The target is a STAS/SEC14 domain-containing protein from Maricaulis: MPVILEAGSPASLLLVRFSGTLAPDGAAEDLARISEESAGYSALLADWREAEIALSTIEFMSLTDDWFRMPAARLKAAHIFHAERHKDQAMLFQTKGFLVGGQFRVFSEYGEARSWLDAWTGPRA

The starting binder is a 124-residue nanobody: DVQLVESGGGLVQPGGSLRLSCAYSGSIDRVAAVDWYRQAPGKERELVAGIEAGGDDYADSTNYADSVKGRFTISRDSAKNTVYLQMNSLKPEDTAVYYCNAIVLQNLPAYNYWGQGTQVTVSS

This is the structural model for those sequences.
């Protein structure tokens, strides 16, 4: 299983770590699992830096479209991609997310991601 | 081509106020979000405040670091292509270089742009 899920600090934070190959067969199931587990959490930190993303551009775009339709995408989320290996994927993920809306950011460094994620969120009117 | 220019930094006494500006220009379809970060010497860059543009009928959404809540206010003036950070009740711990980061859509894709930074020094 290339995806590890655990409660963070605070316990309302879901930590997601991708640690293997994300392939066309199984990628959608992995995201669906994350979304199901997210039901008891208020925020999500997803670390993609160790992932081998074995998806074509079209496959990755489709996967991100699916993600942003899932309940988990409504959580405040920080996503961390490898600055060099995932440059294109990070840009596509960010683009798709902003087109559909959501409270999220994409980073290449854990400290910045965590700093943003920990920030107090004002009410959305 | 997109540019971000920070301004408004300077030297101020504890308890004082400053207003930082992040002016953006260039080939921009939409600015989705603007975040202010700061970096003190020897420290990692940290979020200070962020603003996301709301949709139709929705107000902008804002975020603040715990250390600045109640003292700093982020706001946006779309007509002037500028985001502001109003910093009140300044403390020596606020001393840092402040950077703005904008997420900009130019049709496609969405891309991050950083300004050059503006120094804020809070000292007696």
């Amino acid at each position: 299983m290339p995806v590890i899920l655990e409660a963070g600090s605070p316990a309302s934070l879901l930590l997601v770590r991708f640690s293997g190959t994300l392939a066309p067969d199984g990628a959608a199931e992995d995201l669906a699992r994350i979304s199901e587990e997210s039901a008891g959490y208020s925020a999500l930190l997803a670390d993609w830096r160790e992932a081998e993303i074995a998806l074509s551009t079209i496959e990755f775009m489709s996967l991100t479209d699916d993600w942003f339709r899932m309940p988990a995408a409504r959580l405040k989320a920080a996503h961390i991609f490898h600055a060099e290996r995932h440059k294109d994927q990070a840009m596509l993920f960010q683009t798709k997310g902003f087109l559909v809306g959501g409270q999220f950011r994409v980073f290449s460094e854990y400290g910045e991601a965590r700093s943003w994620l920990d920030a107090w969120t004002g009410p959305r009117a | 081509d997109v540019q971000l220019v920070e301004s408004g930094g300077g030297l101020v006494q504890p308890g004082g106020s400053l207003r930082l500006s992040c002016a953006y220009s260039g080939s921009i379809d939409r600015v989705a979000a603007v975040d202010w970060y700061r970096q003190a010497p020897g420290k990692e860059r940290e979020l200070v405040a962020g603003i996301e543009a709301g949709g139709d009928d929705y107000a902008d959404s804002t975020n603040y670091a715990d250390s600045v809540k109640g003292r700093f206010t982020i706001s946006r003036d779309s007509a002037k292509n500028t985001v502001y950070l109003q910093m009140n009740s300044l403390k020596p711990e606020d001393t840092a270089v402040y950077y703005c980061n904008a997420i900009v859509l130019q049709n496609l894709p969405a891309y991050n742009y950083w300004g050059q930074g503006t120094q804020v020094t809070v000292s007696s």

Residues are numbered sequentially along each chain, without an antibody numbering scheme. All the structures and binding effects here are computed predictions, and none has been measured.

The site centres on a target helix carrying Met91, Gln94, Thr95 and Phe98, and a strand carrying Arg105. The binder's CDR3 loop lies along the helix, while its Asp35 in CDR1 and Glu52 in CDR2 form salt bridges with the arginine. The nanobody framework meets the target around Trp116 and Trp120. This starting binder is the first working design.

Does changing alanine 32 to histidine, proline 109 to phenylalanine and asparagine 112 to glycine improve the binder's affinity? No, predicted affinity drops. The original residues respectively rest on target Phe98, sit against Met91 and hydrogen-bond to Gln94. The candidate has no reliable binding pose, so its contacts are unknown. Glycine cannot supply asparagine's side-chain hydrogen bond, but the added bulk elsewhere may also matter.

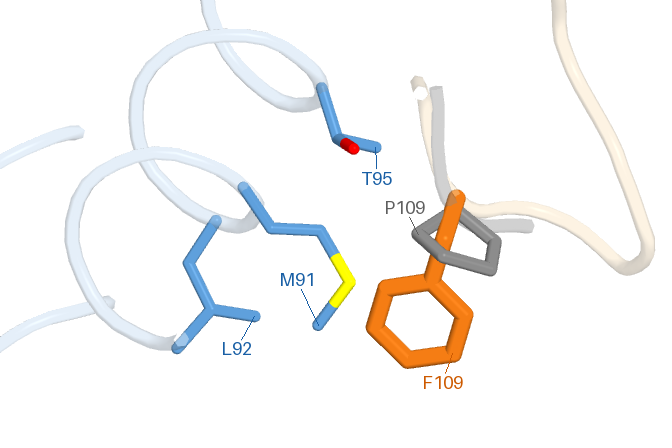
Proline 109 to phenylalanine is shown with the old side chain in gray, the new one in orange, and target Met91, Leu92 and Thr95 in blue. Only one of the repeated predictions is pictured each time, with dashes for its possible hydrogen bonds; the text counts only contacts that most of the models share.

Is a candidate with aspartate 35 to methionine, alanine 59 to phenylalanine and isoleucine 103 to glutamine better, worse or tied? Far worse, by prediction, and it cannot be placed with confidence. It gives up the charge paired with target Arg105, enlarges a residue grazing Ala125, and makes the side chain against Gln94 and Phe98 polar. Any of these could contribute.

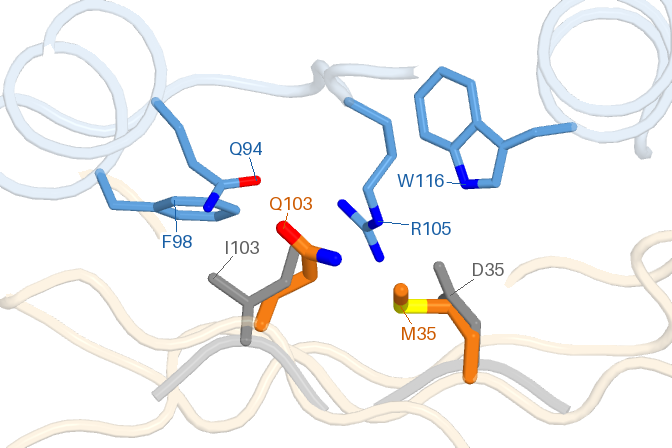
Isoleucine 103 to glutamine and aspartate 35 to methionine are overlaid on the earlier pose, near target Gln94, Phe98 and Arg105.

How does binding shift, if at all, with tyrosine 111 to proline? Predicted binding shifts sharply downward. This CDR3 tyrosine leans on target Met91, and no dependable pose emerges without it. Proline removes the aromatic ring and restricts the backbone, so it may distort the loop.

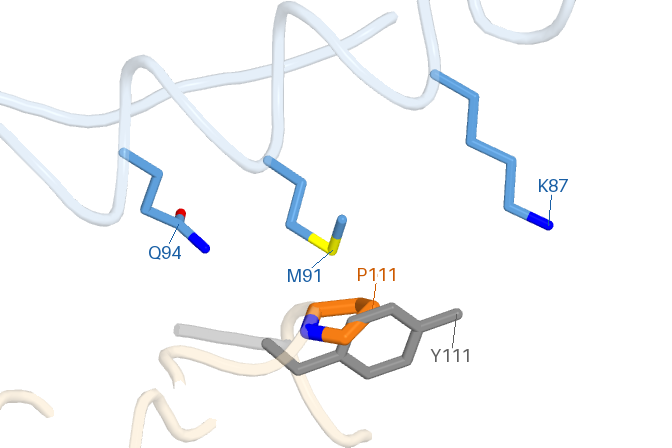
Tyrosine 111 to proline is overlaid on the earlier pose, near target Lys87, Met91 and Gln94.

Does aspartate 35 to tyrosine enhance affinity, reduce it or leave it alone? It greatly reduces predicted affinity. A bulky neutral ring replaces the small acid paired with target Arg105, and the binder's placement becomes uncertain. This lone substitution points to Asp35 as important, whether for its charge, its size or both.

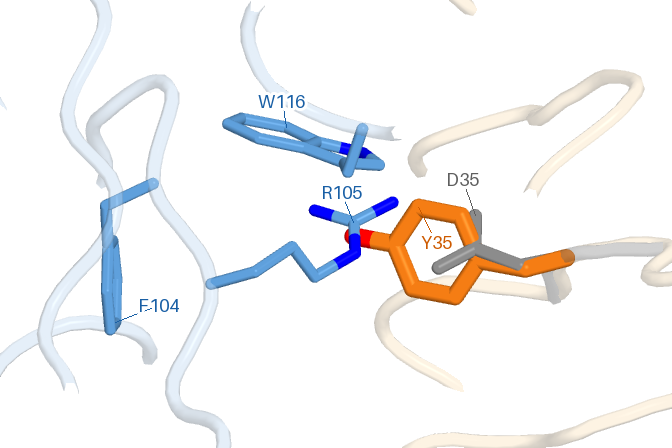
Aspartate 35 to tyrosine is overlaid on the earlier pose, near target Phe104, Arg105 and Trp116.

Does alanine 32 to glycine improve affinity? No, predicted affinity is about steady. Alanine rests against target Phe98, while glycine only brushes it, suggesting that the methyl group contributes little. The working design keeps alanine.

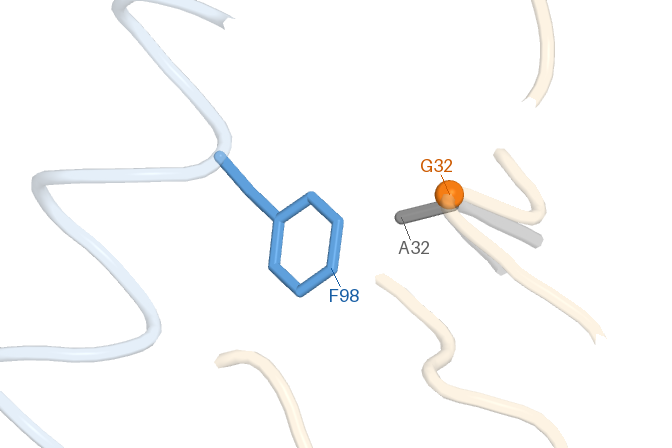
Alanine 32 to glycine is shown beside target Phe98.

Is proline 109 to leucine better, worse or a tie? Better, by prediction. Both residues sit against Met91 on the target helix. Leucine's longer hydrophobic side chain may fit the methionine more closely, or its freer backbone may help CDR3 settle. Leu109 joins the working design.

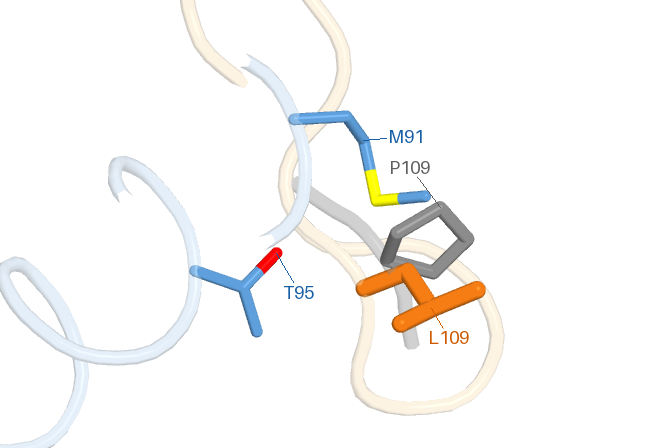
Proline 109 to leucine is shown beside target Met91 and Thr95.

Which way does binding move with isoleucine 103 to histidine, leucine 108 to isoleucine and alanine 110 to histidine? Computed binding moves steeply downward. His103 keeps contact with target Phe98, reaches Arg105 and hydrogen-bonds to Gln94. His110 retains alanine's contacts and adds target Phe98, while position 108 still skims Thr95.

Elsewhere, binder Arg45 loses its packing and salt bridge with target Glu112. That loss, or the cost of burying polar rings, may outweigh the new contacts.

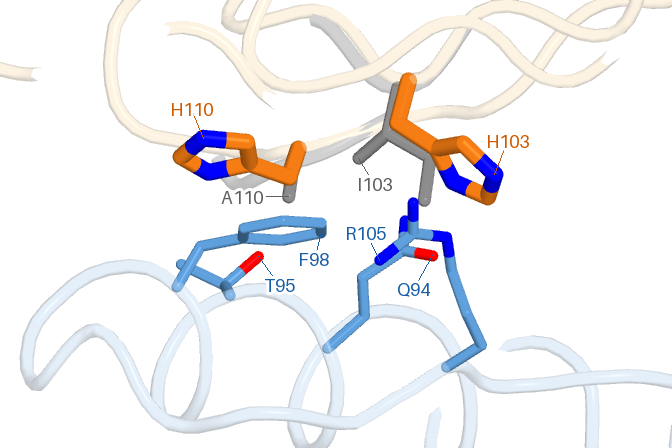
Alanine 110 to histidine and isoleucine 103 to histidine are shown with target Gln94, Thr95, Phe98 and Arg105.

Are aspartate 35 to glycine, leucine 108 to valine and leucine 109 to isoleucine together enhancing, reducing or neutral? They are predicted to be strongly affinity-reducing, and give no trustworthy pose. The leucines, near target Thr95 and Met91, get fairly similar replacements. Losing the salt bridge to target Arg105 is the likelier cause, though it is not isolated here.

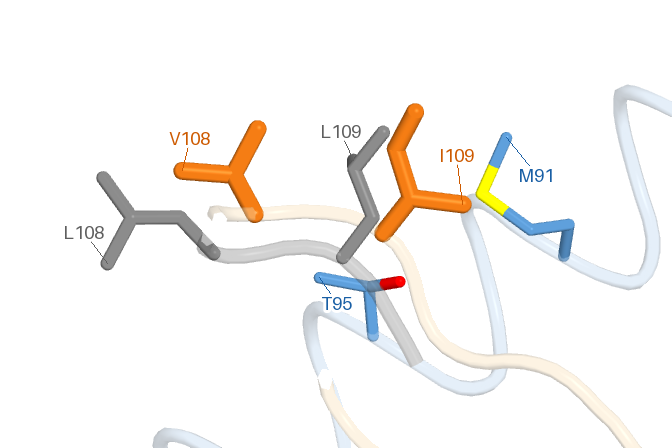
Leucine 109 to isoleucine and leucine 108 to valine are overlaid on the earlier pose, near target Met91 and Thr95.

Does affinity improve with glutamate 52 to leucine, isoleucine 103 to valine and tyrosine 111 to isoleucine? No, modelled affinity drops. Position 52 trades its salt bridge with target Arg105 for hydrophobic contact with Phe98. Val103 keeps isoleucine's partners, position 111 just grazes target Gln94 before and after, and binder Asn63 picks up target Ala119. The lost charge pair is a plausible cause.

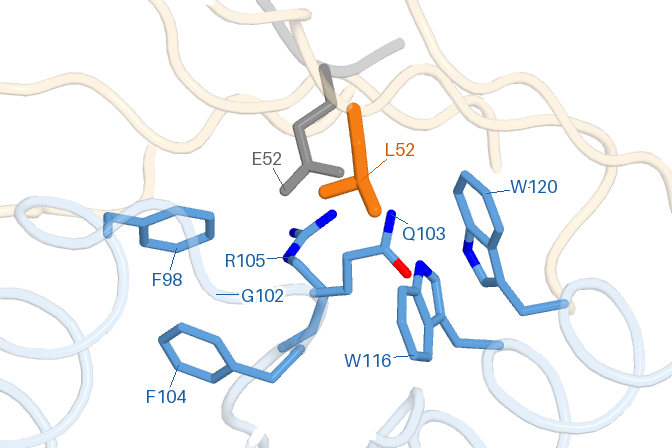
Glutamate 52 to leucine is shown among target residues including Phe98, Arg105 and Trp116.

How does a candidate with arginine 30 to aspartate, isoleucine 103 to leucine and alanine 110 to threonine rate: better, worse or tied? Better, as computed. Alanine hydrogen-bonds to target Gln94 and Thr95 only through its backbone, whereas threonine brings a hydroxyl that bonds to both, and it also reaches Phe98.

Meanwhile, position 30 loses its faint touch on target Phe98, Leu103 keeps only Gln94, and binder Asn63 gains target Ala119. Threonine is an appealing explanation, but the gain belongs to the set, and all three enter the working design.

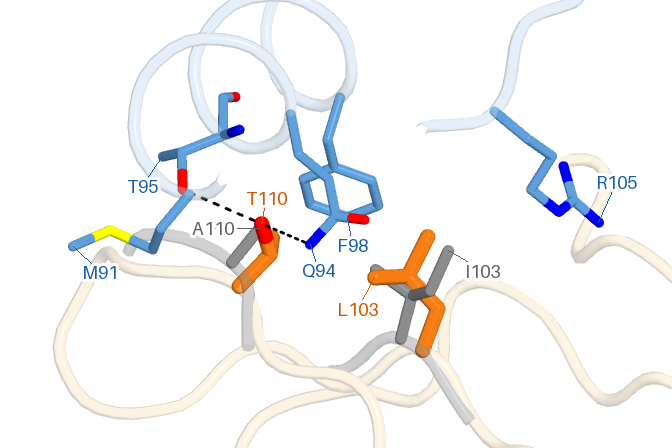
Alanine 110 to threonine and isoleucine 103 to leucine are shown with target residues including Gln94, Thr95 and Phe98.

What happens to binding with aspartate 35 to valine, leucine 103 to phenylalanine and tyrosine 111 to lysine? It is predicted to fall a long way, and no convincing pose remains. Target Arg105 again loses an acidic partner, while a larger ring and a positive charge arrive at positions bordering Gln94. Their effects cannot be separated.

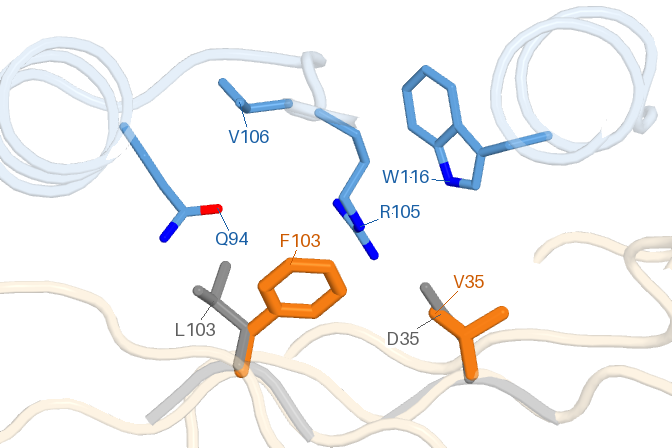
Leucine 103 to phenylalanine and aspartate 35 to valine are overlaid on the earlier pose, near target Gln94, Arg105 and Trp116.

Do alanine 32 to threonine, glutamate 52 to methionine and alanine 59 to leucine enhance affinity, reduce it or make no difference? They reduce expected affinity severely, leaving the pose unresolved. The alanines against target Phe98 and Arg124 both grow, and methionine cannot replace glutamate's salt bridge to Arg105. This fits a need for an acid at 52, although crowding is also possible.

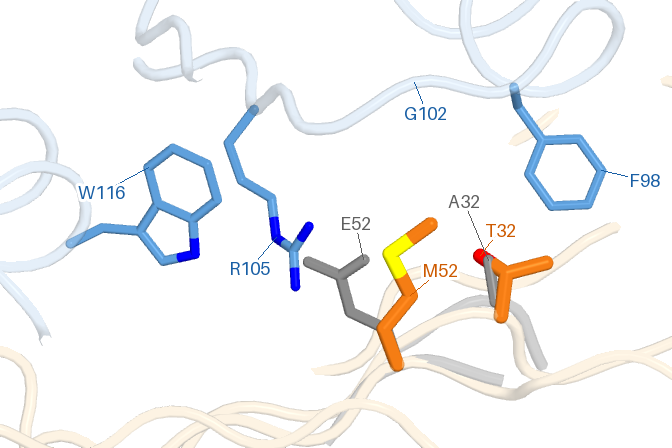
Glutamate 52 to methionine and alanine 32 to threonine are overlaid on the earlier pose, near target Phe98, Arg105 and Trp116.

Can alanine 33 to glutamate, leucine 103 to valine and leucine 108 to phenylalanine improve affinity? No, predicted affinity drops sharply. Where alanine hardly reaches target Arg105, Glu33 forms a salt bridge with it and hydrogen-bonds to Trp116. But the pose shifts: position 103 moves from target Gln94 to Arg105, and binder Glu52 stops packing against that arginine. Position 108 still just brushes target Thr95. An extra acid may disturb an already well-matched site.

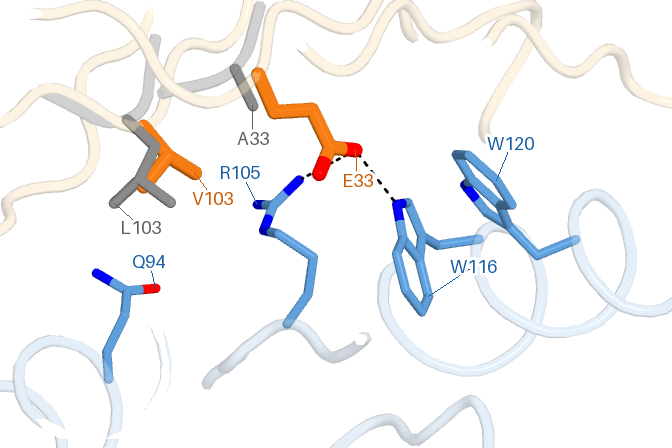
Alanine 33 to glutamate and leucine 103 to valine are shown with target Gln94, Arg105, Trp116 and Trp120.

Is the combination of alanine 32 to phenylalanine, glutamate 52 to aspartate and leucine 103 to isoleucine better, worse or a tie? Better, in the prediction. Phe32 offers target Phe98 an aromatic ring in place of a methyl group. The shorter Asp52 gives up packing against target Arg105 but keeps the salt bridge, and Ile103 reaches Phe98 and Arg105 as well as Gln94.

Nearby, binder Ala33, Ala59 and Asn63 gain contacts with target Phe98, Ala125 and Thr121, respectively. Binder Tyr37, Asn63 and Thr110 lose packing against target Glu112, Ala119 and Phe98. A better fit around that phenylalanine may explain the result, and the working design takes all three substitutions.

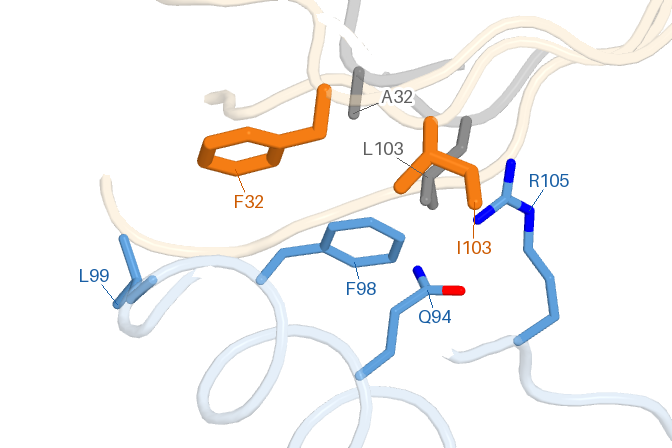
Leucine 103 to isoleucine and alanine 32 to phenylalanine are shown with target Gln94, Phe98, Leu99 and Arg105.

Does binding shift with tyrosine 58 to glutamate? Predicted binding stays about where it is. This CDR2 tyrosine lies against Arg124 in the target's tail, and glutamate forms a salt bridge there instead. The two interactions may be worth about the same, and the working design keeps tyrosine.

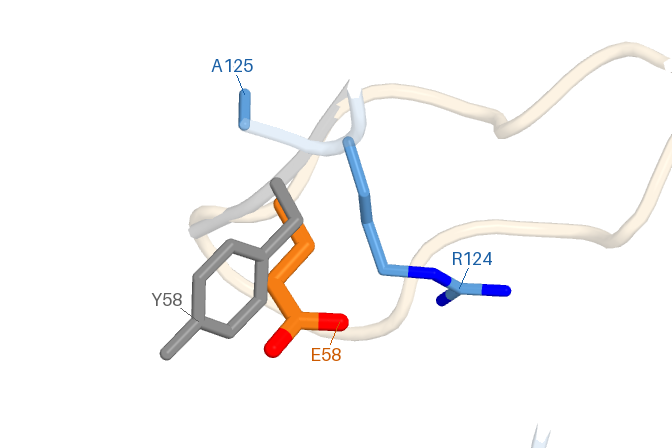
Tyrosine 58 to glutamate is shown beside target Arg124 and Ala125.

Would you class isoleucine 103 to histidine, leucine 109 to asparagine and threonine 110 to tyrosine as enhancing, reducing or neutral? The prediction is strongly affinity-reducing, with no credible pose. Hydrophobic residues facing target Phe98 and Met91 turn polar, and a large ring replaces the compact side chain bonded to Gln94 and Thr95. Together they probably spoil CDR3's fit along the helix.

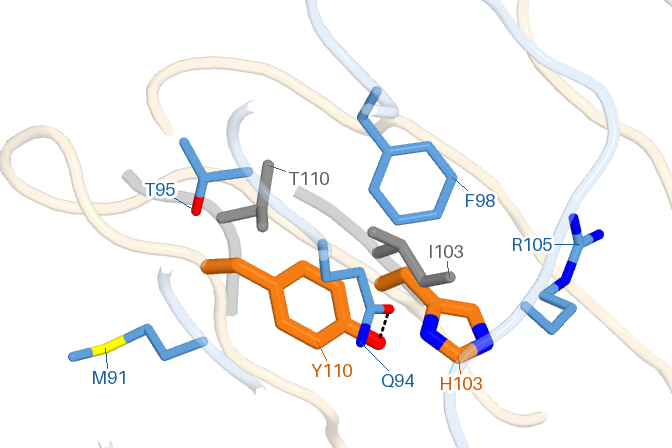
Threonine 110 to tyrosine and isoleucine 103 to histidine are shown with target Met91, Gln94, Thr95, Phe98 and Arg105.

Does asparagine 112 to leucine improve affinity? No, computed affinity drops steeply. Asparagine hydrogen-bonds to target Gln94, whereas leucine, similar in size but nonpolar, finds no lasting contact. Binder Ala33, Arg45 and Ala59 also lose their packing against target Phe98, Glu112 and Ala125, suggesting that the amide helps seat the wider interface.

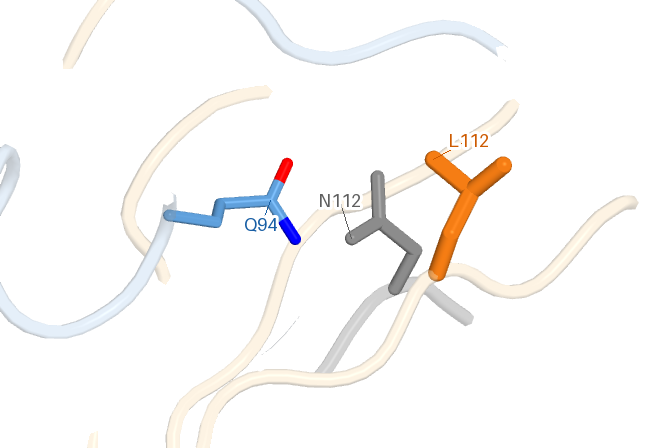
Asparagine 112 to leucine is shown beside target Gln94.

The best design overall carries arginine 30 to aspartate, alanine 32 to phenylalanine, glutamate 52 to aspartate, proline 109 to leucine and alanine 110 to threonine, with isoleucine restored at 103. Its interface is confidently modelled, and it is predicted to bind far better than the start: DVQLVESGGGLVQPGGSLRLSCAYSGSIDDVFAVDWYRQAPGKERELVAGIDAGGDDYADSTNYADSVKGRFTISRDSAKNTVYLQMNSLKPEDTAVYYCNAIVLQNLLTYNYWGQGTQVTVSS

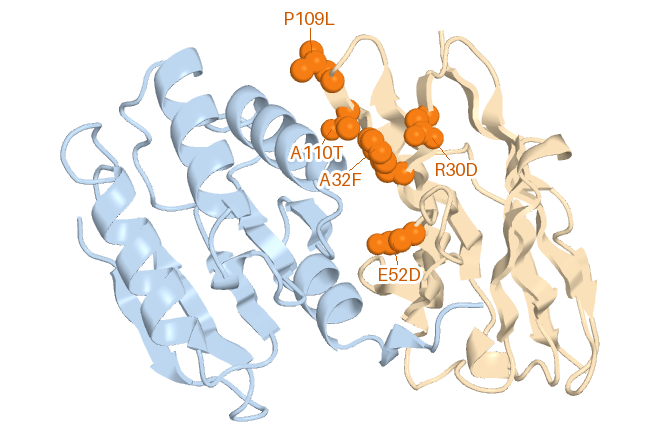
The final complex is shown with the target in pale blue, the binder in pale orange, and side chains that differ from the start as orange spheres.

Against this target, the predictions favor acids at binder positions 35 and 52 to pair with target Arg105: aspartate at 35, and aspartate or glutamate at 52. Along the helix, they favor hydrophobic side chains, with binder Leu109 against target Met91 and binder Phe32 and Ile103 around target Phe98. Compact polar residues, binder Thr110 and Asn112, suit the patch formed by target Gln94 and Thr95. Single substitutions support the choices at 35, 109 and 112, while the others rest on combinations. The framework's backbone hydrogen bonds to target Ser115, Trp120 and Gly122 appear in both the starting and best designs, but their worth is untested.

The predictions argue against removing either acid, putting proline at 111 or replacing the amide at 112. Combinations that put polar or aromatic residues at 103, large rings at 110 or another acid at 33 also fare poorly, even where they add contacts.